Student: The target is uL23, a protein of the large subunit of the bacterial ribosome. Its site is a surface of strands carrying Leu, Ile and Lys side chains, bordered by loops.

The target sequence is: MISSYDIVRTLLRTEKGTHIEPERKYLFQVSKAANKVQIKKAVEEIYSVKVQDVNTGILPGKQKRVRQEYGYTPDWKKAIVTLKEGFKIDVT

The starting design, an 81-residue minibinder, is: SQEEEEEEEEEDVEQRIRNTRNTIRILREFLRYSREEKARIEAAGGGSAAALAEIAEIEELIRFVEDWLEESQDYLAELEQ

Structure prediction before any mutation:
Amino acid sequence: MISSYDIVRTLLRTEKGTHIEPERKYLFQVSKAANKVQIKKAVEEIYSVKVQDVNTGILPGKQKRVRQEYGYTPDWKKAIVTLKEGFKIDVT
Amino acid sequence: SQEEEEEEEEEDVEQRIRNTRNTIRILREFLRYSREEKARIEAAGGGSAAALAEIAEIEELIRFVEDWLEESQDYLAELEQ
Repeated sequence: MISSYDIVRTLLRTEKGTHIEPERKYLFQVSKAANKVQIKKAVEEIYSVKVQDVNTGILPGKQKRVRQEYGYTPDWKKAIVTLKEGFKIDVT
Repeated sequence: SQEEEEEEEEEDVEQRIRNTRNTIRILREFLRYSREEKARIEAAGGGSAAALAEIAEIEELIRFVEDWLEESQDYLAELEQ
């Protein structure tokens, strides 16, 4: 059973804003195994918003482990989530 | 055999190129916005603890986007060969 927090790891934010101003786009770290539908549902559930579109990072053939010292692995990937008009994500 | 998902028409490569270019455009906008915001905080006397913390968050965001931008540019170069 996969919860939304198993899919969405981190919303990248600053104190002033978490998005590109008029385009309603937000940057996330998400589970590498998650597809766009899963990411959309997870973000909608966690933040009580409606998602218009999801763009994920470049995936196939680019997983190179140059260093293992960080302990973090390429198990997480990058996503841009675009919200429908009228929605925004407020920081804590 | 079935050709479910992909009969993989040549047009797929062109769509991947367009999608990757769009991603690069978006990432460059994030970088520009983030760098401008960092500069504003620094110019406003960013020596306070709150300002330093905000700058650190912005710098983490910038590194995240720069890494993604580099990956996207490499992928685009592969697609265009």

How do they fit together?

Tutor: The structures are predictions and the outcomes rest on scoring their interfaces, so nothing here is measured. Both binder helices meet the site. On the first, Ile26 and Leu27 lie against target Ile80, and Phe30 covers target Ile20, Lys25, Tyr26 and Leu27. On the second, Leu61, Phe64 and Trp68 span the strands from target Leu12 to Ile80. Note that each chain has its own Leu27.

Student: What does E37Q do in the binder's first helix?

Tutor: It is about level by the score, so the starting design remains the incumbent, our best so far. Glu37 only grazes target Lys16, and Gln37 only grazes target His19. Binder Phe64 picks up target Trp76, without evident benefit. So marginal a charge seems to matter little.

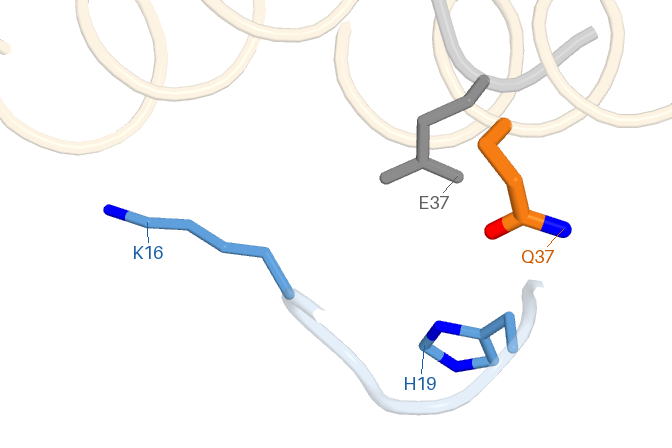
E37Q near target Lys16 and His19, with the old side chain gray, the new one orange and target residues blue. Here and below, any dashes link polar atoms that lie close in one sampled model; a bond that most other predictions lack is treated as absent in the text.

Student: How about L27K, in the same helix?

Tutor: That design is far inferior by the score. Binder Leu27 rests on target Ile80, while the lysine version cannot be placed reliably. A charged group is probably a poor substitute against this nonpolar surface.

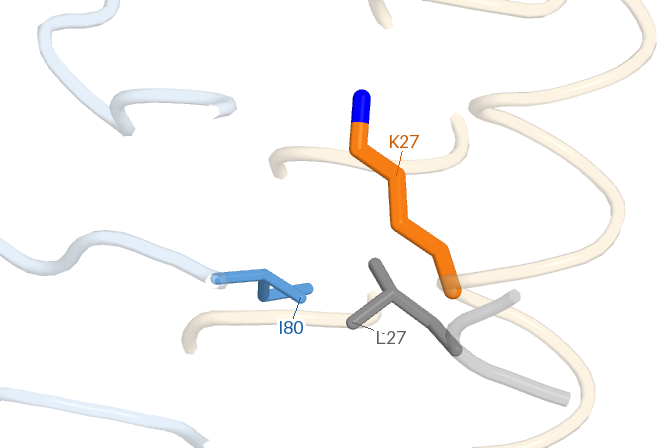
L27K with target Ile80.

Student: And E29K, a little further along?

Tutor: By the score it is inferior. Glu29 sits near the like charge of target Glu23, so reversing it might seem helpful, yet the prediction gives no dependable binding arrangement. The contacts do not explain the loss.

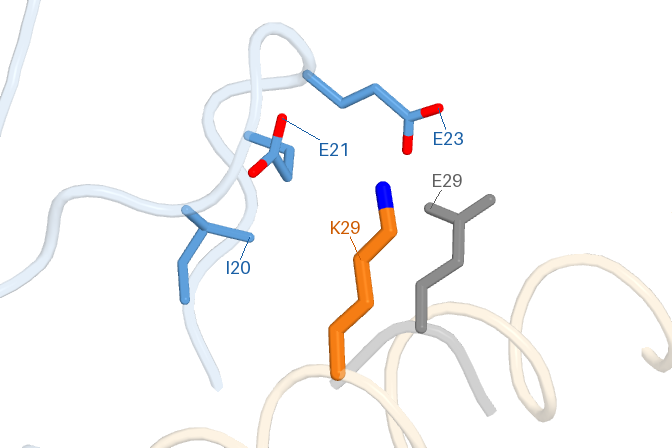
E29K with target Ile20, Glu21 and Glu23.

Student: What happens with R25H, also in the first helix?

Tutor: It roughly ties with the incumbent, which stays. Arg25 forms a salt bridge with target Glu23, whereas the shorter, mostly neutral histidine finds no consistent partner. That bridge appears dispensable, perhaps because water competes well for both charges.

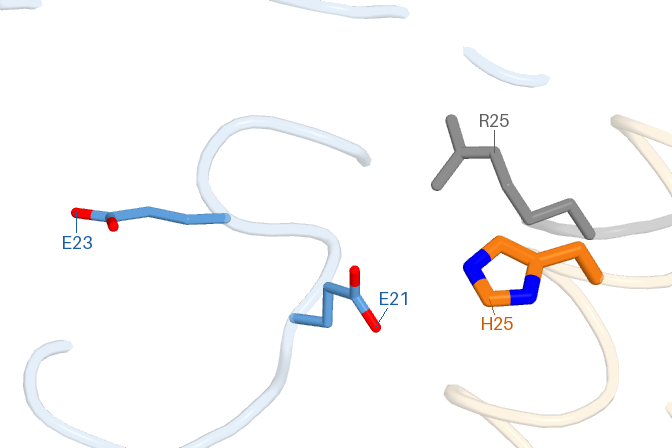
R25H with target Glu21 and Glu23.

Student: What about S34Y, on that helix too?

Tutor: This design is superior by the score and becomes the incumbent. Ser34 makes no lasting contact, but Tyr34 reaches target Leu27. The larger ring plausibly covers nonpolar surface that serine is too short to touch.

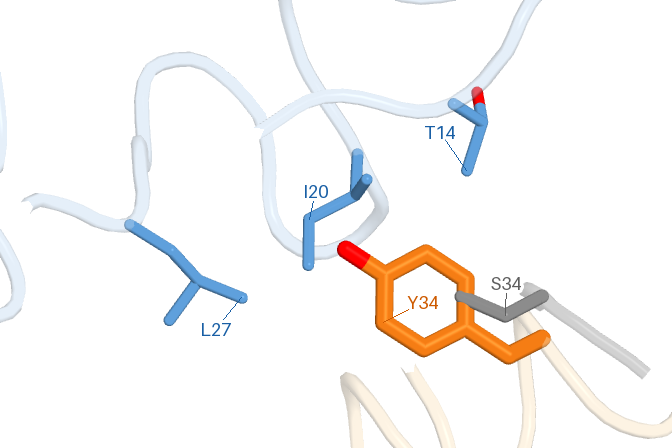
S34Y with target Thr14, Ile20 and Leu27.

Student: How does E7D fare, in the loop near the binder's N-terminus?

Tutor: The score is essentially unchanged, and the replacement is not kept. Glu7 has no regular partner, while Asp7 forms a salt bridge with target Lys36. An ion pair from an acidic, probably mobile loop seems to add little.

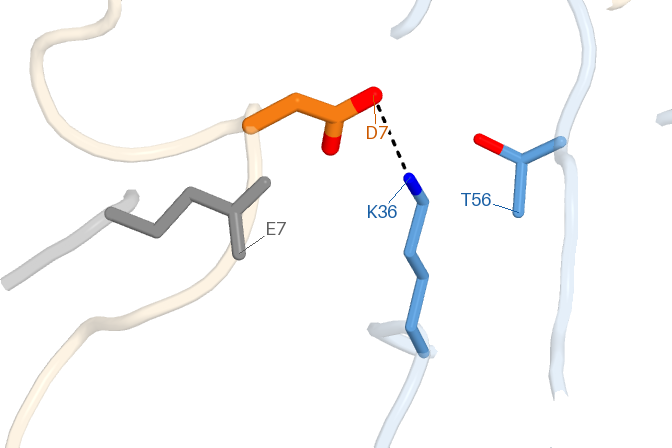
E7D with target Lys36 and Thr56, the old binder laid onto the new pose.

Student: Back in the first helix, what does F30H give?

Tutor: An inferior design by the score. In the incumbent, Phe30 lies against target Lys25 and Leu27. His30 touches target Pro22 and Leu27 and hydrogen-bonds to the backbone of Lys25, but the binder moves. Its Tyr34 and Phe64 lose target Leu27, although Trp68 gains it, and its Glu8 leaves target Asn35. The polar ring's hydrogen bond apparently fails to make up for the disturbed packing.

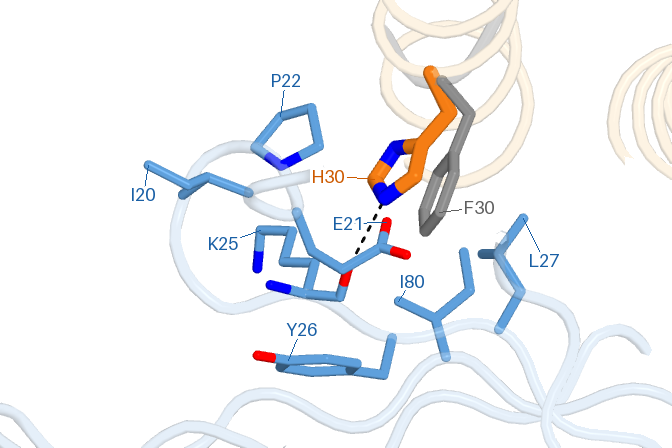
F30H with target Pro22, Lys25, Leu27 and nearby residues.

Student: And E71K, in the second helix?

Tutor: The score puts it far below the incumbent, and no trustworthy pose emerges. Glu71 lies against target Lys62 in the incumbent and pairs with target Lys78 in the starting design. Another positive charge among these lysines would likely be repelled.

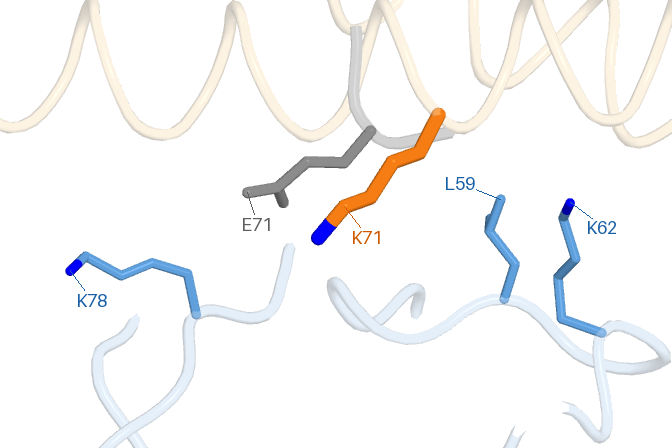
E71K with target Leu59, Lys62 and Lys78.

Student: What comes of E8Y, in the N-terminal loop?

Tutor: It is inferior by the score. Glu8 touches and hydrogen-bonds to target Asn35, whereas Tyr8 settles on nothing. Binder Tyr34 also loses target Leu27, which Trp68 picks up. The cost could come from either the loop or that more distant rearrangement.

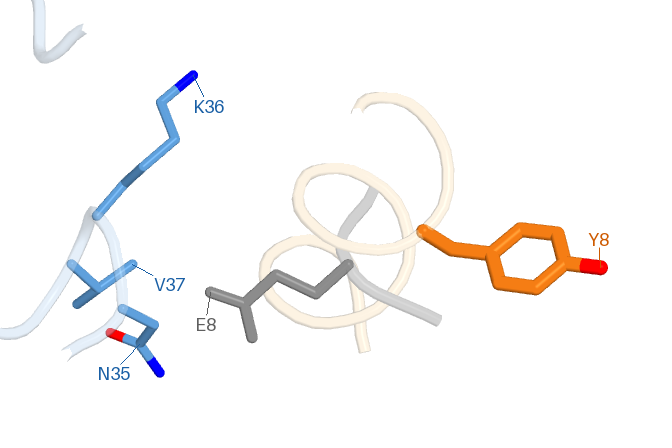
E8Y with target Asn35, Lys36 and Val37.

Student: How does F30V compare, in the first helix?

Tutor: The valine design is inferior by the score. Val30 does not hold Phe30's contacts with target Lys25 and Leu27, and the binder repositions. Its Tyr34 and Phe64 come off target Leu27, and its Trp68 comes off target Thr56. Valine is nonpolar, but may be too short, and its branching near the backbone suits helices poorly.

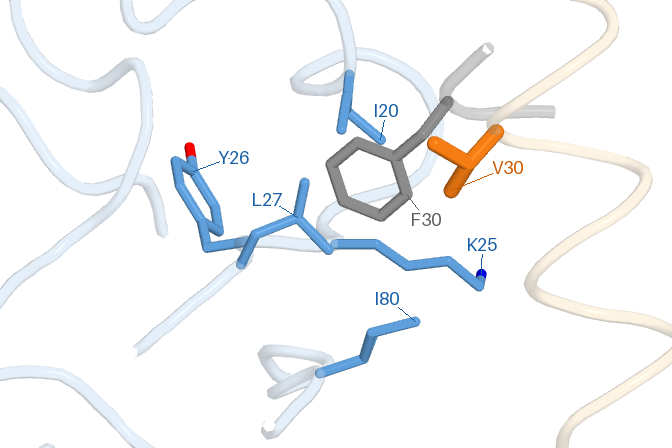
F30V with target Lys25, Leu27 and nearby residues.

Student: And F30R at the same position?

Tutor: Far inferior by the score. With arginine in place of the ring, the prediction finds no convincing way to seat the binder. Length is evidently not enough, presumably because a positive charge fits badly beside target Leu27 and Lys25.

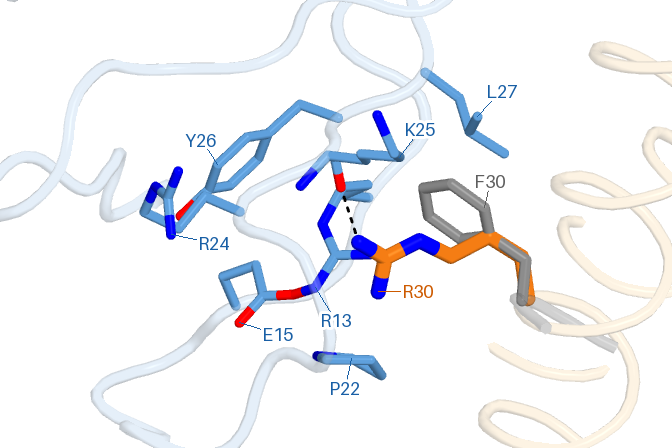
F30R with target Lys25, Tyr26, Leu27 and nearby residues.

Student: What does L27F do in that helix?

Tutor: It too is far inferior by the score. The pose becomes uncertain once phenylalanine replaces the leucine against target Ile80. Since both a charged side chain and a nonpolar ring fare badly here, I infer that shape matters as well as hydrophobicity.

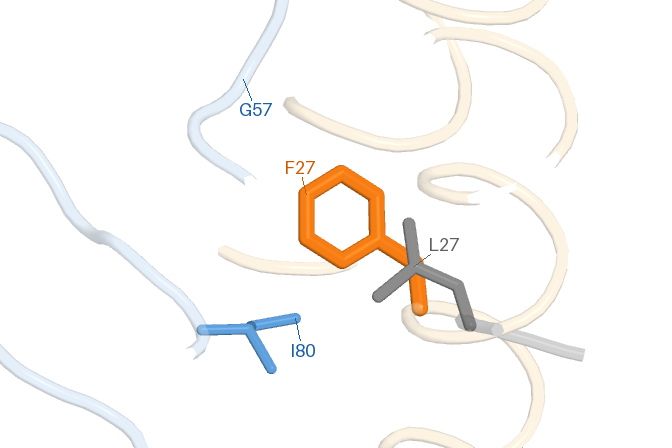
L27F with target Gly57 and Ile80.

Student: What about W68F, in the second helix?

Tutor: By the score it is superior, and it joins S34Y in the new incumbent. Trp68 contacts target Thr56, Gly57, Lys78, Ala79 and Ile80, and Phe68 keeps all but Thr56. Binder Glu8 also stops resting against target Asn35. The smaller ring may sit more comfortably on the strands, though the contacts alone do not explain the gain.

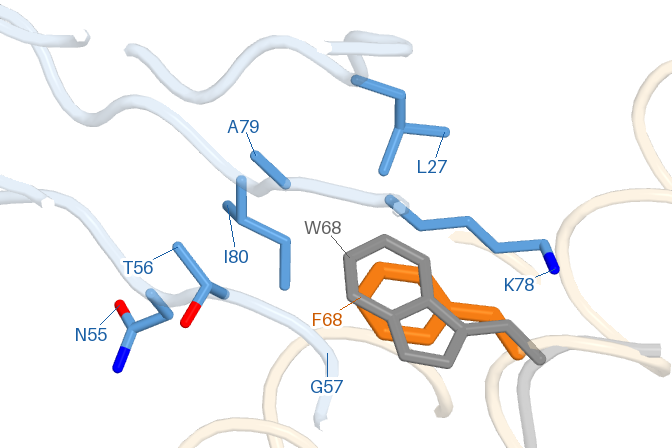
W68F with target Thr56, Gly57, Lys78, Ala79, Ile80 and nearby residues.

Student: How does F30L do in the first helix?

Tutor: It comes out about even, so Phe30 stays. In this incumbent the ring covers target Ile20, Lys25, Tyr26 and Leu27, while Leu30 merely brushes target Leu27. The contacts do not account for the tie. Leucine is nonpolar, longer than valine and comfortable in helices, which may suffice, although this design also carries Phe68, unlike the earlier ones varied here.

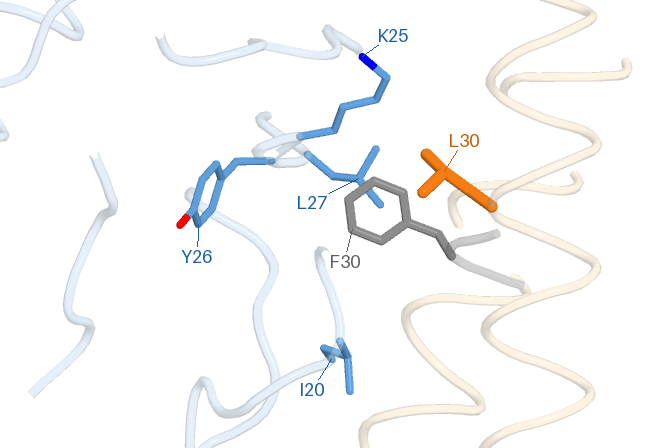
F30L with target Ile20, Lys25, Tyr26 and Leu27.

Student: And Y33L, a turn further along?

Tutor: The result is superior by the score and takes over as incumbent. Tyr33 touches target Ile20, whereas Leu33 lies along Ile20, Glu21 and Pro22. Binder Glu37 now meets target Ile20 as well, and binder Glu57 touches target Thr14 and hydrogen-bonds to the backbone of Glu15. The more compact side chain probably lets this target loop sit closer to both helices.

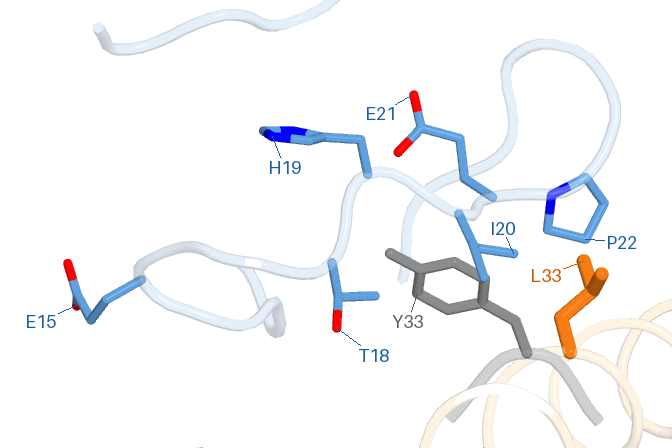
Y33L with target Ile20, Glu21, Pro22 and nearby residues.

Student: What does L27K do in the first helix of this incumbent?

Tutor: Again the design is far inferior by the score, with no reliable placement. The gains elsewhere do not appear to compensate for exchanging the leucine against target Ile80 for a charge.

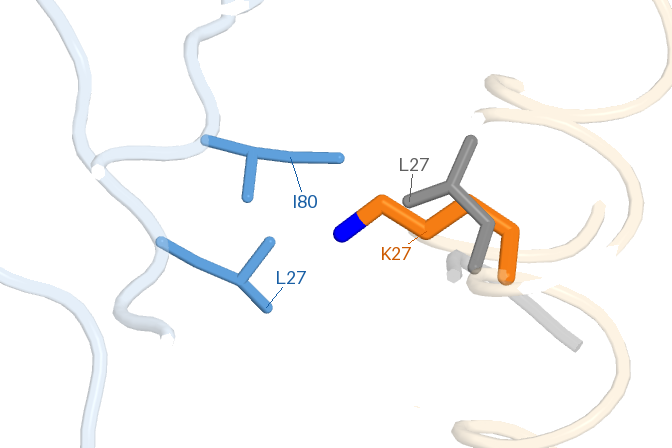
L27K with target Leu27 and Ile80, the variant laid onto the earlier design's pose.

Student: And E4P, in the N-terminal loop?

Tutor: The score hardly moves, and the incumbent stands. Neither Glu4 nor Pro4 engages the target consistently, so removing a charge and restricting the backbone here seems unimportant.

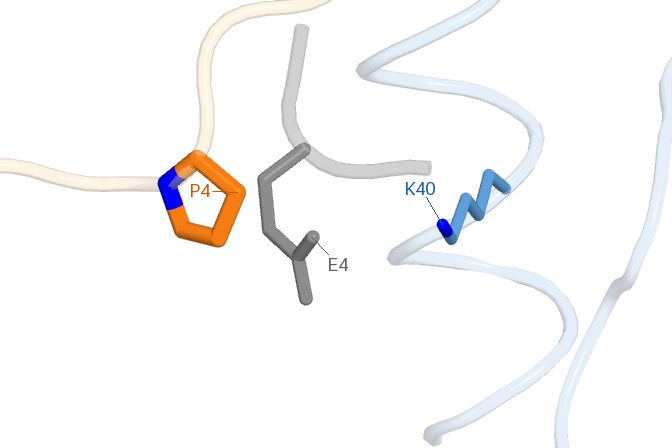
E4P with target Lys40.

Student: Which design is best overall?

Tutor: The one carrying Y33L+S34Y+W68F. It is far superior to the start by the score, and its interface is predicted with confidence.

Its sequence is: SQEEEEEEEEEDVEQRIRNTRNTIRILREFLRLYREEKARIEAAGGGSAAALAEIAEIEELIRFVEDFLEESQDYLAELEQ

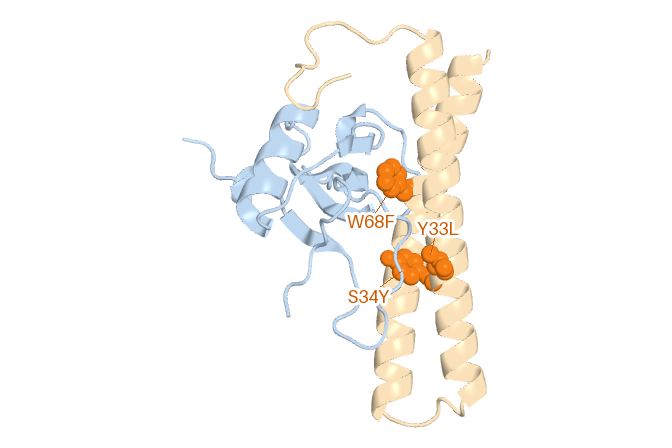
The final complex, with the target pale blue, the binder pale orange and the side chains that differ from the start as orange spheres.

Student: So what does this target want from a binder?

Tutor: The predictions favor well-fitted nonpolar side chains over target Leu12, Leu27 and Ile80. On the binder's first helix, that means leucine at 27, joining Ile26 against target Ile80, and tyrosine at 34 reaching target Leu27. Position 30 suits phenylalanine and tolerates leucine, while position 33 prefers leucine to tyrosine along the target loop from Ile20 to Pro22.

On the second helix, phenylalanine is favored over tryptophan at 68, beside target Gly57 and Ile80, and glutamate over lysine at 71, where it pairs with target Lys78. Binder Leu61 and Phe64 cover target Leu12, and binder Glu57 bonds to the backbone of target Glu15, though no replacement tests these.

The predictions disfavor lysine at binder positions 27, 29 and 71, phenylalanine at 27, histidine, valine or arginine at 30, and tyrosine at 8. Gaining or losing a salt bridge at binder position 7 or 25 makes little predicted difference, so the fit of the central side chains deserves attention first.